# Fitting a nanobody to an alanine-rich face of TsaE

How do you grip a surface whose side chains offer so little to hold? This site on the bacterial tRNA threonylcarbamoyladenosine biosynthesis protein TsaE combines an alanine-rich helix, a short strand, an acidic loop and the end of the chain. A binder has to cover the nonpolar parts without leaving the nearby charges and backbone groups buried and unpaired.

Target sequence: MSGLELYIEDEAAMTALGHALAQQTAGHGIVFLEGDLGAGKTTLSRGIIRGLGHSGPVKSPTFTLVEPYEINGLRVWHFDLYRLADPEELEYLGIRDYLADDDLCLIEWPQQGKGYLPQPDLEIIIKTHNDGRTVRLLPYSTRGESWCVALATLT

Starting nanobody: QWQLVESGGGLVQAGGSLRLSCTASGFTLGLFNMGWYRQTAGNEREWVAFISIDGDIDYADSVKGRFTISRDNAKNTVYLQMNSLKPEDTAVYYCATTLGRYSNVLSWGQGTPVTVSS

Co-folded model of the target and the binder:
């Protein structure tokens, strides 16, 4: 299915994309964030969480695997699977419980959970490009498609 | 629905001043980078001024020292103060929500015409 490709020139632009995605997702759905270490996944995740109204710090959940956020009655689950040793550990973590209520799940390094993650609404792939980043948005659901359409109105 | 509405355009004599306003509805303006652009008949829109989320500001060379961009987040509004206006500043002025100076524009206003007479 057609996606969207954006050039993101710096950290302020990545943050702005996060704020736009916060507006579109409105605190619901499953979003995969992919890219090499330091590509900007956590910057984008922070932009989404802050764009929903969170005012505190946002740190990568490297050791906890998941960080919860309660934001104006919304729940957001920020996963970082980089250190996941075995995808089966997601069952013991109780991944199904996090997915049950259509809360927003932001999942960094989703390939580490292969076989134990659902299909996302949106897959985001961040790659280095010159002094900035290329960000590809790949929808896998009707609402994921609508998010991409909304962002594409201006390309 | 994201909307940007520009105001403050009009007819002014060369050497005069105008202040353009751009009010956002449907989103929080301070969460985004903002720009002013202008367009003369038969030409592409050209960038005029930029303000980032963090308050970094930049201008096109043709307006440096004469134009000032500013933002009032409490009013959800961005401004363009235009001083020492020249006939070549005559254009339709647009505000825009952007990802960056060289990145995608997310939303355009409908524009406000400015005419500078000699």
């Amino acid at each position: 299915m057609s996606g969207l490709e954006l050039y993101i020139e710096d950290e302020a632009a990545m943050t702005a994309l996060g704020h736009a995605l916060a507006q579109q997702t409105a605190g619901h759905g499953i979003v995969f964030l992919e890219g090499d270490l330091g590509a900007g996944k956590t910057t984008l995740s922070r932009g989404i969480i802050r764009g929903l109204g969170h005012s505190g710090p946002v740190k990568s959940p490297t050791f906890t695997l998941v960080e919860p956020y309660e934001i104006n009655g919304l729940r957001v689950w920020h996963f970082d699977l980089y250190r996941l040793a075995d995808p089966e550990e997601l069952e013991y973590l109780g991944i199904r419980d996090y997915l049950a209520d259509d809360d927003l799940c932001l999942i960094e390094w989703p390939q580490q959970g292969k076989g134990y993650l659902p299909q996302p609404d949106l897959e985001i792939i961040i790659k280095t490009h010159n002094d900035g980043r290329t960000v590809r948005l790949l929808p896998y659901s009707t609402r994921g498609e609508s998010w991409c359409v909304a962002l594409a109105t201006l390309t | 629905q994201w909307q940007l509405v520009e105001s403050g355009g009009g007819l002014v004599q060369a050497g005069g001043s105008l202040r353009l306003s751009c009010t956002a509805s449907g989103f929080t303006l301070g969460l985004f980078n903002m720009g002013w652009y202008r367009q003369t008949a038969g030409n592409e829109r050209e960038w005029v001024a930029f303000i980032s989320i963090d308050g970094d500001i930049d201008y096109a060379d043709s307006v440096k020292g004469r134009f000032t961009i500013s933002r009032d987040n409490a009013k959800n509004t961005v401004y363009l103060q235009m001083n020492s206006l020249k006939p070549e500043d005559t254009a339709v002025y647009y505000c825009a929500t952007t990802l960056g100076r060289y990145s995608n524009v997310l939303s355009w206003g409908q524009g406000t015409p400015v005419t500078v007479s000699s």

Every structure and binding outcome here comes from computation rather than experiment. Residues are numbered sequentially along each chain, not by an antibody scheme. All changes are in the nanobody, and each round is compared with the working design, meaning the best so far.

## Round 1: G26S

Gly26 in CDR1 hydrogen-bonds through its backbone to target Gln23. With serine here, the nanobody is predicted to bind better, and G26S enters the working design.

Ser26 has no lasting contact with the target, so the contacts don't explain the gain. Serine is less flexible than glycine and may steady the loop.

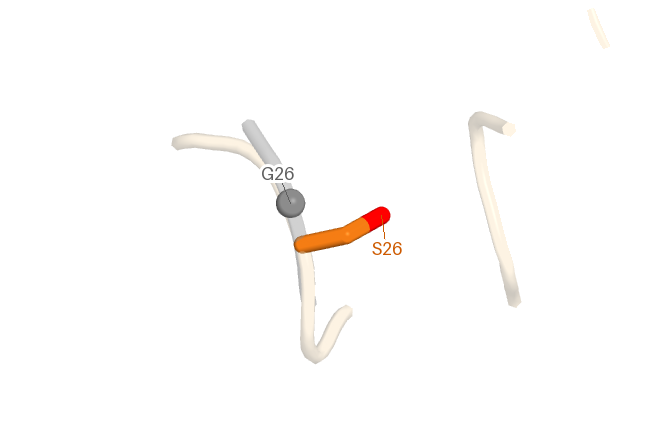
G26S has no target residue near enough to draw; close-ups show old side chains in gray, new ones in orange and target residues in blue. Dashes in these pictures mark polar contacts in a single prediction; a bond that most other predictions lack is treated as absent in the text.

## Round 2: L99F and L106W

In CDR3, Leu99 rests against target Ala16 and Leu17, and Leu106 against target Leu154. Predicted affinity decreases sharply when both become aromatic, so the leucines stay.

The variant cannot be placed reliably on the target. The rings may be too bulky, though either change could be responsible.

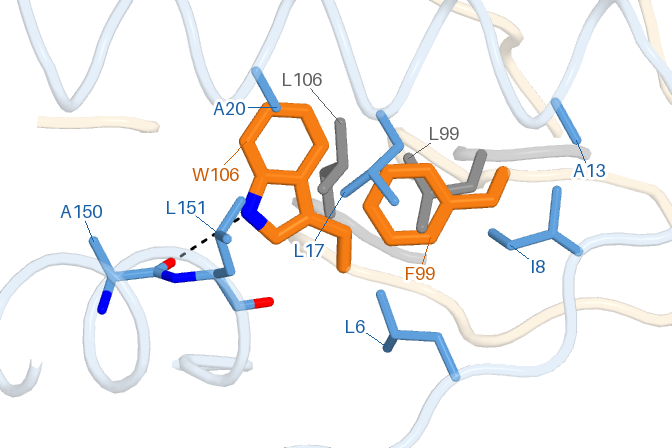
L99F and L106W among target residues including Leu6, Ile8, Leu17 and Leu151.

## Round 3: S52M and L106M

Ser52 in CDR2 only grazes target Ala12, while Leu106 lies against target Leu154. The double methionine variant is predicted to bind worse and is set aside.

Met52 remains marginal, and Met106 keeps the leucine's contact while adding a backbone hydrogen bond to target Thr153. Binder Trp2 gains a bond to the backbone of target Ala150, but binder Ile53 loses target Thr15. That loss, or the cost of ordering flexible methionines, may outweigh the new bonds.

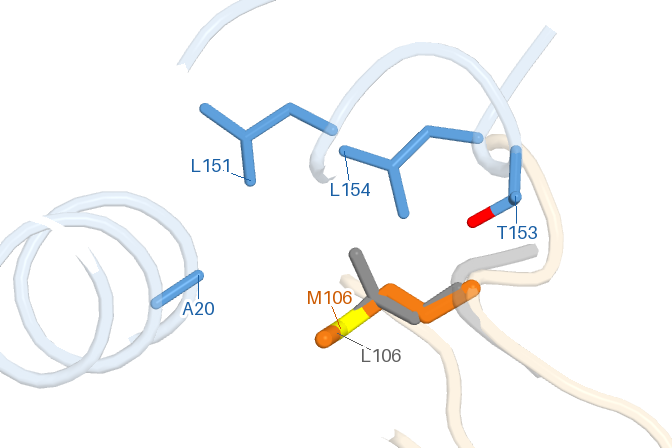
L106M with target Ala20, Leu151, Thr153 and Leu154.

## Round 4: R101K and N104L

In CDR3, the backbone of Arg101 hydrogen-bonds to target Glu9, and Asn104 touches target Leu6. This pair is predicted to bind far worse, and neither change is kept.

Lys101 and Leu104 preserve those contacts, leaving the drop unexplained. Possibly leucine sits poorly beside the strand's polar backbone, or lysine substitutes imperfectly for arginine's broad charged group.

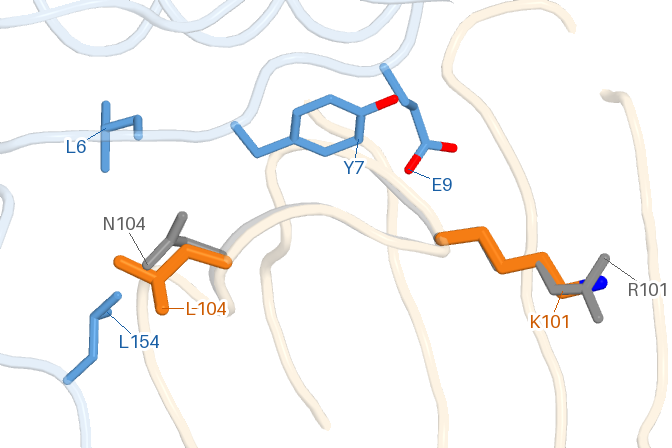
R101K and N104L beside target Leu6, Tyr7, Glu9 and Leu154.

## Round 5: F32L and R101Y

Phe32 in CDR1 covers target His19 and Ala20, and Arg101 has its backbone bond to target Glu9. The result is a large decrease in predicted affinity, so the working design stands.

No dependable binding arrangement emerges. Losing a flat ring over the helix could hurt, as could losing a positive charge near the acidic loop.

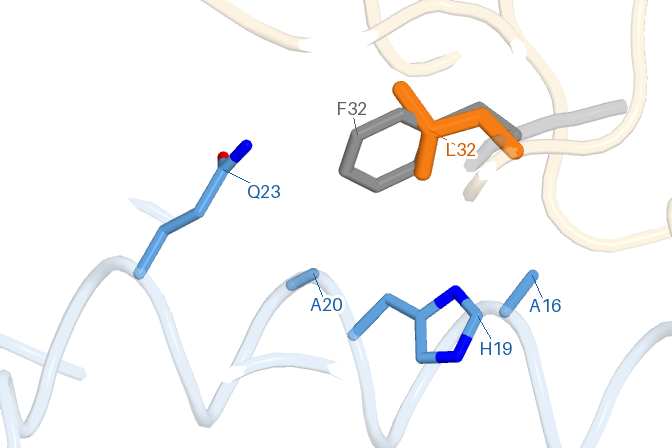
F32L with target Ala16, His19, Ala20 and Gln23.

## Round 6: N33D and G100E

Asn33 in CDR1 lightly brushes target Ala12, Ala13 and Ala16, while Gly100 in CDR3 hardly reaches target Glu9. With both made acidic, the nanobody is predicted to bind much worse, and the pair is dropped.

The modelled complex is too uncertain to read. Repulsion from target Glu9 and Asp10 is a plausible cause.

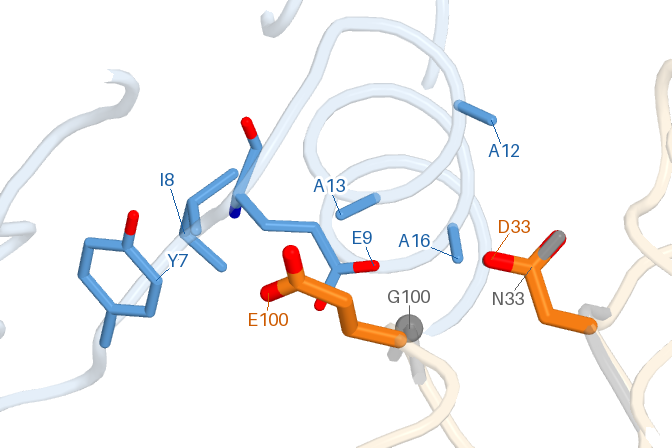
N33D and G100E laid onto the earlier design's pose, near target Glu9, Ala12, Ala13 and Ala16.

## Round 7: F32W

Phe32, lying over target His19 and Ala20, becomes tryptophan. Predicted affinity decreases steeply, and phenylalanine stays.

There is no trustworthy pose, but this time the loss belongs to a single change. The larger ring probably cannot fit where the nanobody closely approaches the helix.

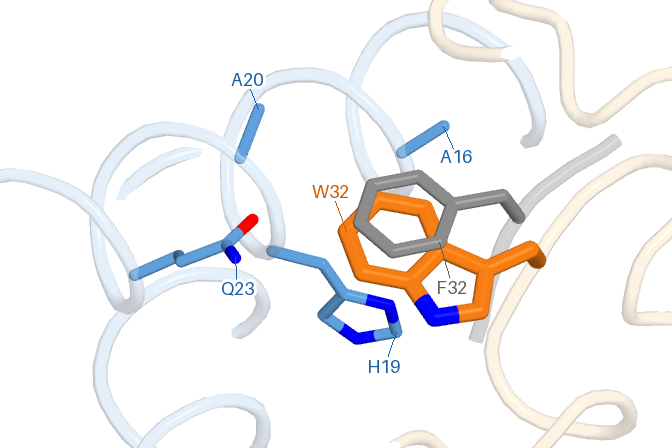
F32W beside target Ala16, His19, Ala20 and Gln23.

## Round 8: L31I

Leu31 in CDR1 both leans on target His19 and hydrogen-bonds to it through the backbone. Its isomer is predicted to bind far worse, so leucine is retained.

The new contacts cannot be assigned with confidence. Isoleucine branches closer to the main chain, which could disturb the packing and the backbone bond together.

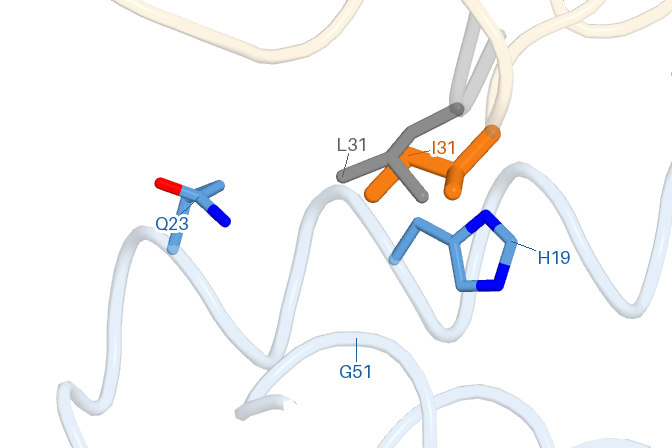
L31I with target His19, Gln23 and Gly51.

## Round 9: L99R and Y102F

Leu99 contacts target Ala16 and Leu17, while Tyr102 in CDR3 lies against target Glu9 and forms a backbone hydrogen bond with it. Together the changes greatly decrease predicted affinity and are discarded.

The variant finds no convincing orientation. Burying arginine's charge on a nonpolar patch seems the likelier problem, although the lost hydroxyl is not tested separately.

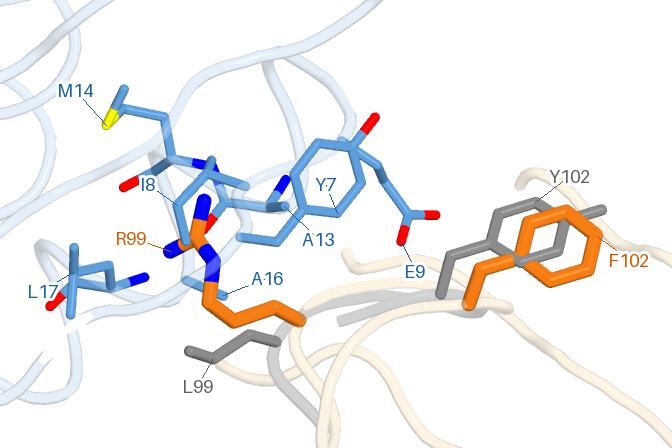
L99R and Y102F overlaid on the earlier design's pose, with target residues including Glu9, Ala16 and Leu17.

## Round 10: N33Y and N104H

Asn33 skims target Ala12, Ala13 and Ala16, and Asn104 sits against target Leu6. This variant is predicted to bind better and becomes the working design.

Tyr33 now packs against target Ala12 and Ala16. His104 keeps target Leu6, pairs backbone to backbone with target Tyr7 and hydrogen-bonds to the backbone of target Leu151. Binder Trp2 and Ser26 gain bonds to target Ala150 and Gln23, respectively. Binder Phe32 picks up target Ala16, while binder Ile53 loses target Thr15.

Tyrosine likely fills space above the small alanines while histidine links the strand and tail, but neither can take sole credit.

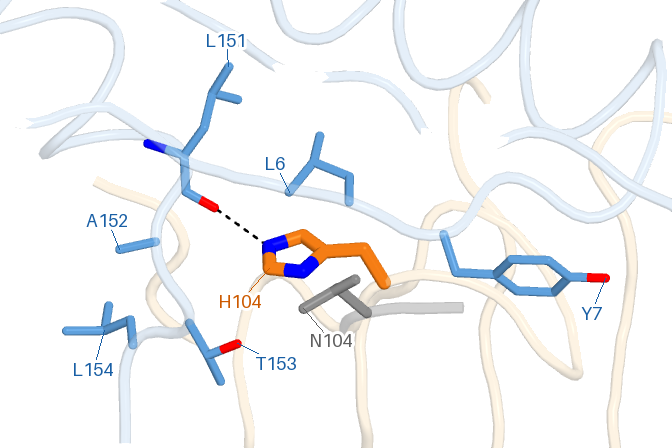
N104H with target Leu6, Tyr7 and Leu151 through Leu154.

## Round 11: R101N

Arg101, whose backbone bonds to target Glu9, becomes a shorter, neutral asparagine. The nanobody is predicted to bind much worse, so arginine remains.

No reliable complex is obtained. Asparagine offers the same backbone groups, which suggests that arginine's side chain matters, perhaps through its reach and charge near the acidic loop.

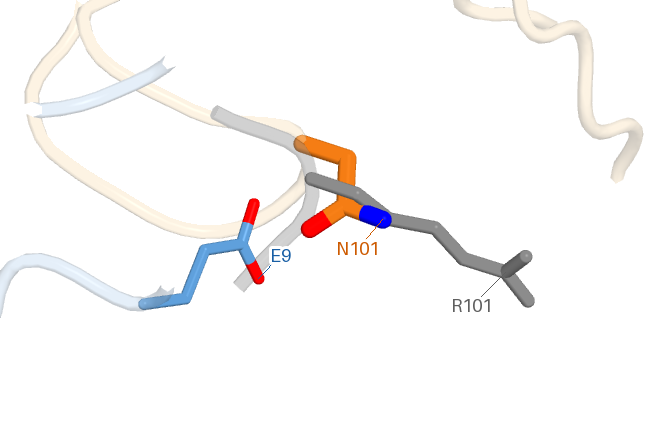
R101N beside target Glu9.

## Round 12: Y102R and H104N

Tyr102 has packing and a backbone bond with target Glu9, and His104 engages target Leu6, Tyr7 and Leu151. Predicted affinity increases, and both changes carry forward, returning position 104 to asparagine.

Arg102 makes no persistent target contact. Asn104 hydrogen-bonds to the backbone of target Tyr7 and touches target Thr153. Binder Arg101 now lies against target Glu9, while binder Ser103 loses its backbone bond to that residue. Binder Phe32 and Ile53 both leave target Ala16, the isoleucine shifting to target Ala12 and Thr15.

The gain may reflect this resettling or added positive charge near the acidic loop; the paired changes leave that open.

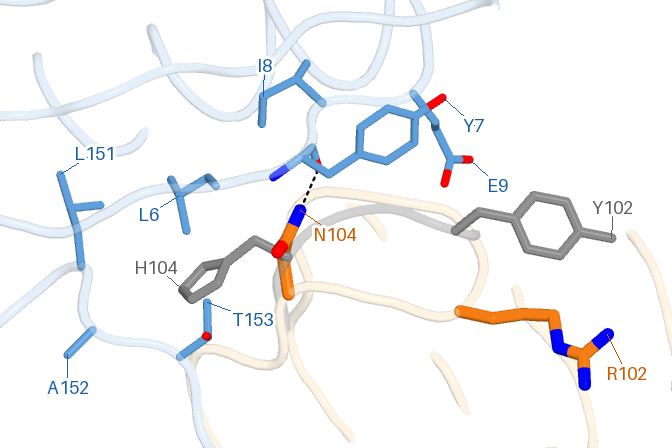
Y102R and H104N with target Leu6 through Glu9 and Leu151 through Thr153.

## Round 13: F27W and I53L

Phe27 in CDR1 scarcely meets target Gln23, whereas Ile53 in CDR2 rests on target Ala12 and Thr15. A large decrease in predicted affinity leaves the working design unchanged.

The binding geometry is uncertain. Tryptophan might distort CDR1, or leucine's different branching might fit the helix less well.

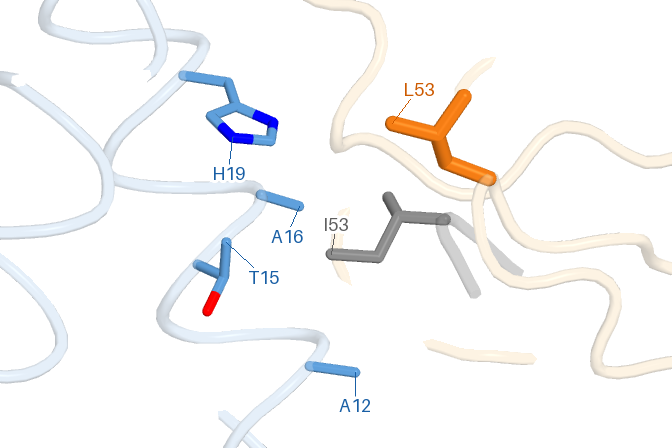
I53L laid onto the earlier design's pose, with target Ala12, Thr15, Ala16 and His19.

## Round 14: L31F and S103G

Leu31 has its packing and backbone bond with target His19, and Ser103 in CDR3 now only brushes target Glu9. The combination is predicted to bind far worse and is not adopted.

Phe31 still touches the histidine but loses the hydrogen bond. Gly103 has no stable contact, and binder Trp108 comes away from target Leu154. The ring may displace the CDR1 backbone, or glycine may loosen CDR3.

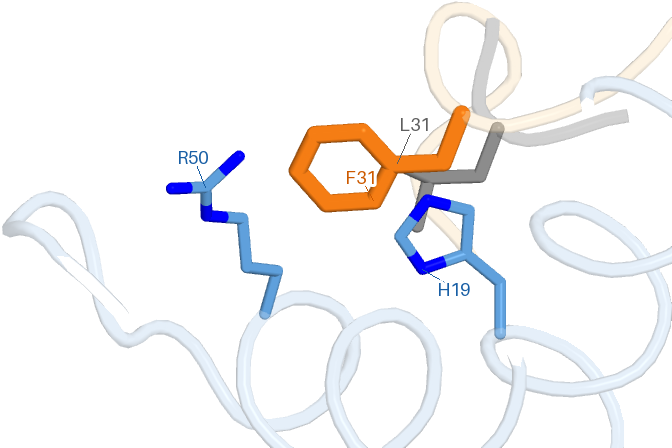
L31F with target His19 and Arg50.

## Round 15: L99M and N104M

Leu99 sits on target Ala16 and Leu17, while Asn104 bonds to the backbone of target Tyr7 and contacts target Thr153. With methionine at both positions, predicted affinity decreases greatly, and neither is kept.

The model gives no firm placement. Position 99 may need leucine's shape, or position 104 a polar side chain.

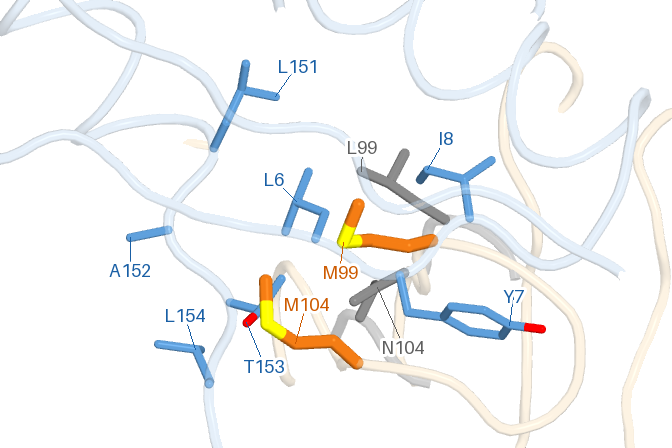
L99M and N104M overlaid on the earlier design's pose, with target Leu6 through Ile8 and Leu151 through Leu154.

## What this target wants from a binder

The best design comes from round 12 and carries G26S, N33Y and Y102R. It has a confidently modelled interface and is predicted to bind far better than the start.

Final nanobody: QWQLVESGGGLVQAGGSLRLSCTASSFTLGLFYMGWYRQTAGNEREWVAFISIDGDIDYADSVKGRFTISRDNAKNTVYLQMNSLKPEDTAVYYCATTLGRRSNVLSWGQGTPVTVSS

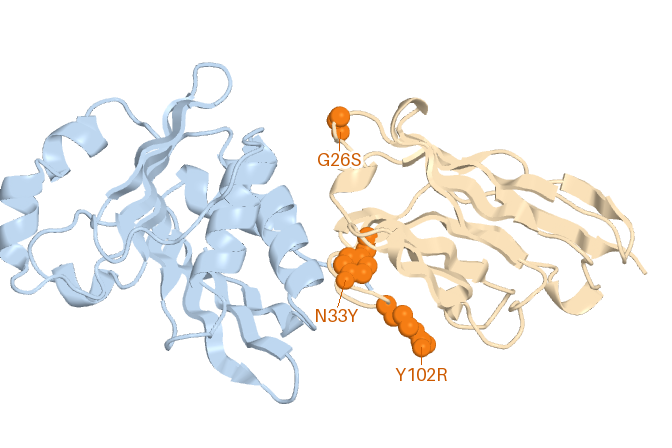
The final complex, with the target pale blue, the binder pale orange and the side chains changed by G26S, N33Y and Y102R as orange spheres.

Along the helix, the predictions favor closely fitted aliphatic and aromatic side chains. Binder Leu31 and Phe32 cover target His19, Tyr33 covers target Ala12 and Ala13, Ile53 meets target Ala12 and Thr15, and Leu99 meets target Ala16 and Leu17. Shape appears critical, since L31I and F32W each sharply lower predicted affinity alone.

At the acidic loop they favor binder Arg101, which forms salt bridges with target Glu9 and Asp10 in the final model. Beside the strand they favor polar asparagine or histidine at binder position 104. The target's tail is held by binder Val105, backbone-bonded to target Leu154, and by nonpolar Leu106 and Trp108. Framework Trp2 packs against target Ala20 and Gln23, and small Ser26 bonds through its backbone to that glutamine.

The predictions argue against replacing binder Leu31, Phe32 or Arg101. Less firmly, because these changes come only in pairs, they also disfavor acids at binder positions 33 and 100, substitutes for Leu99 or Leu106, and nonpolar side chains at 104.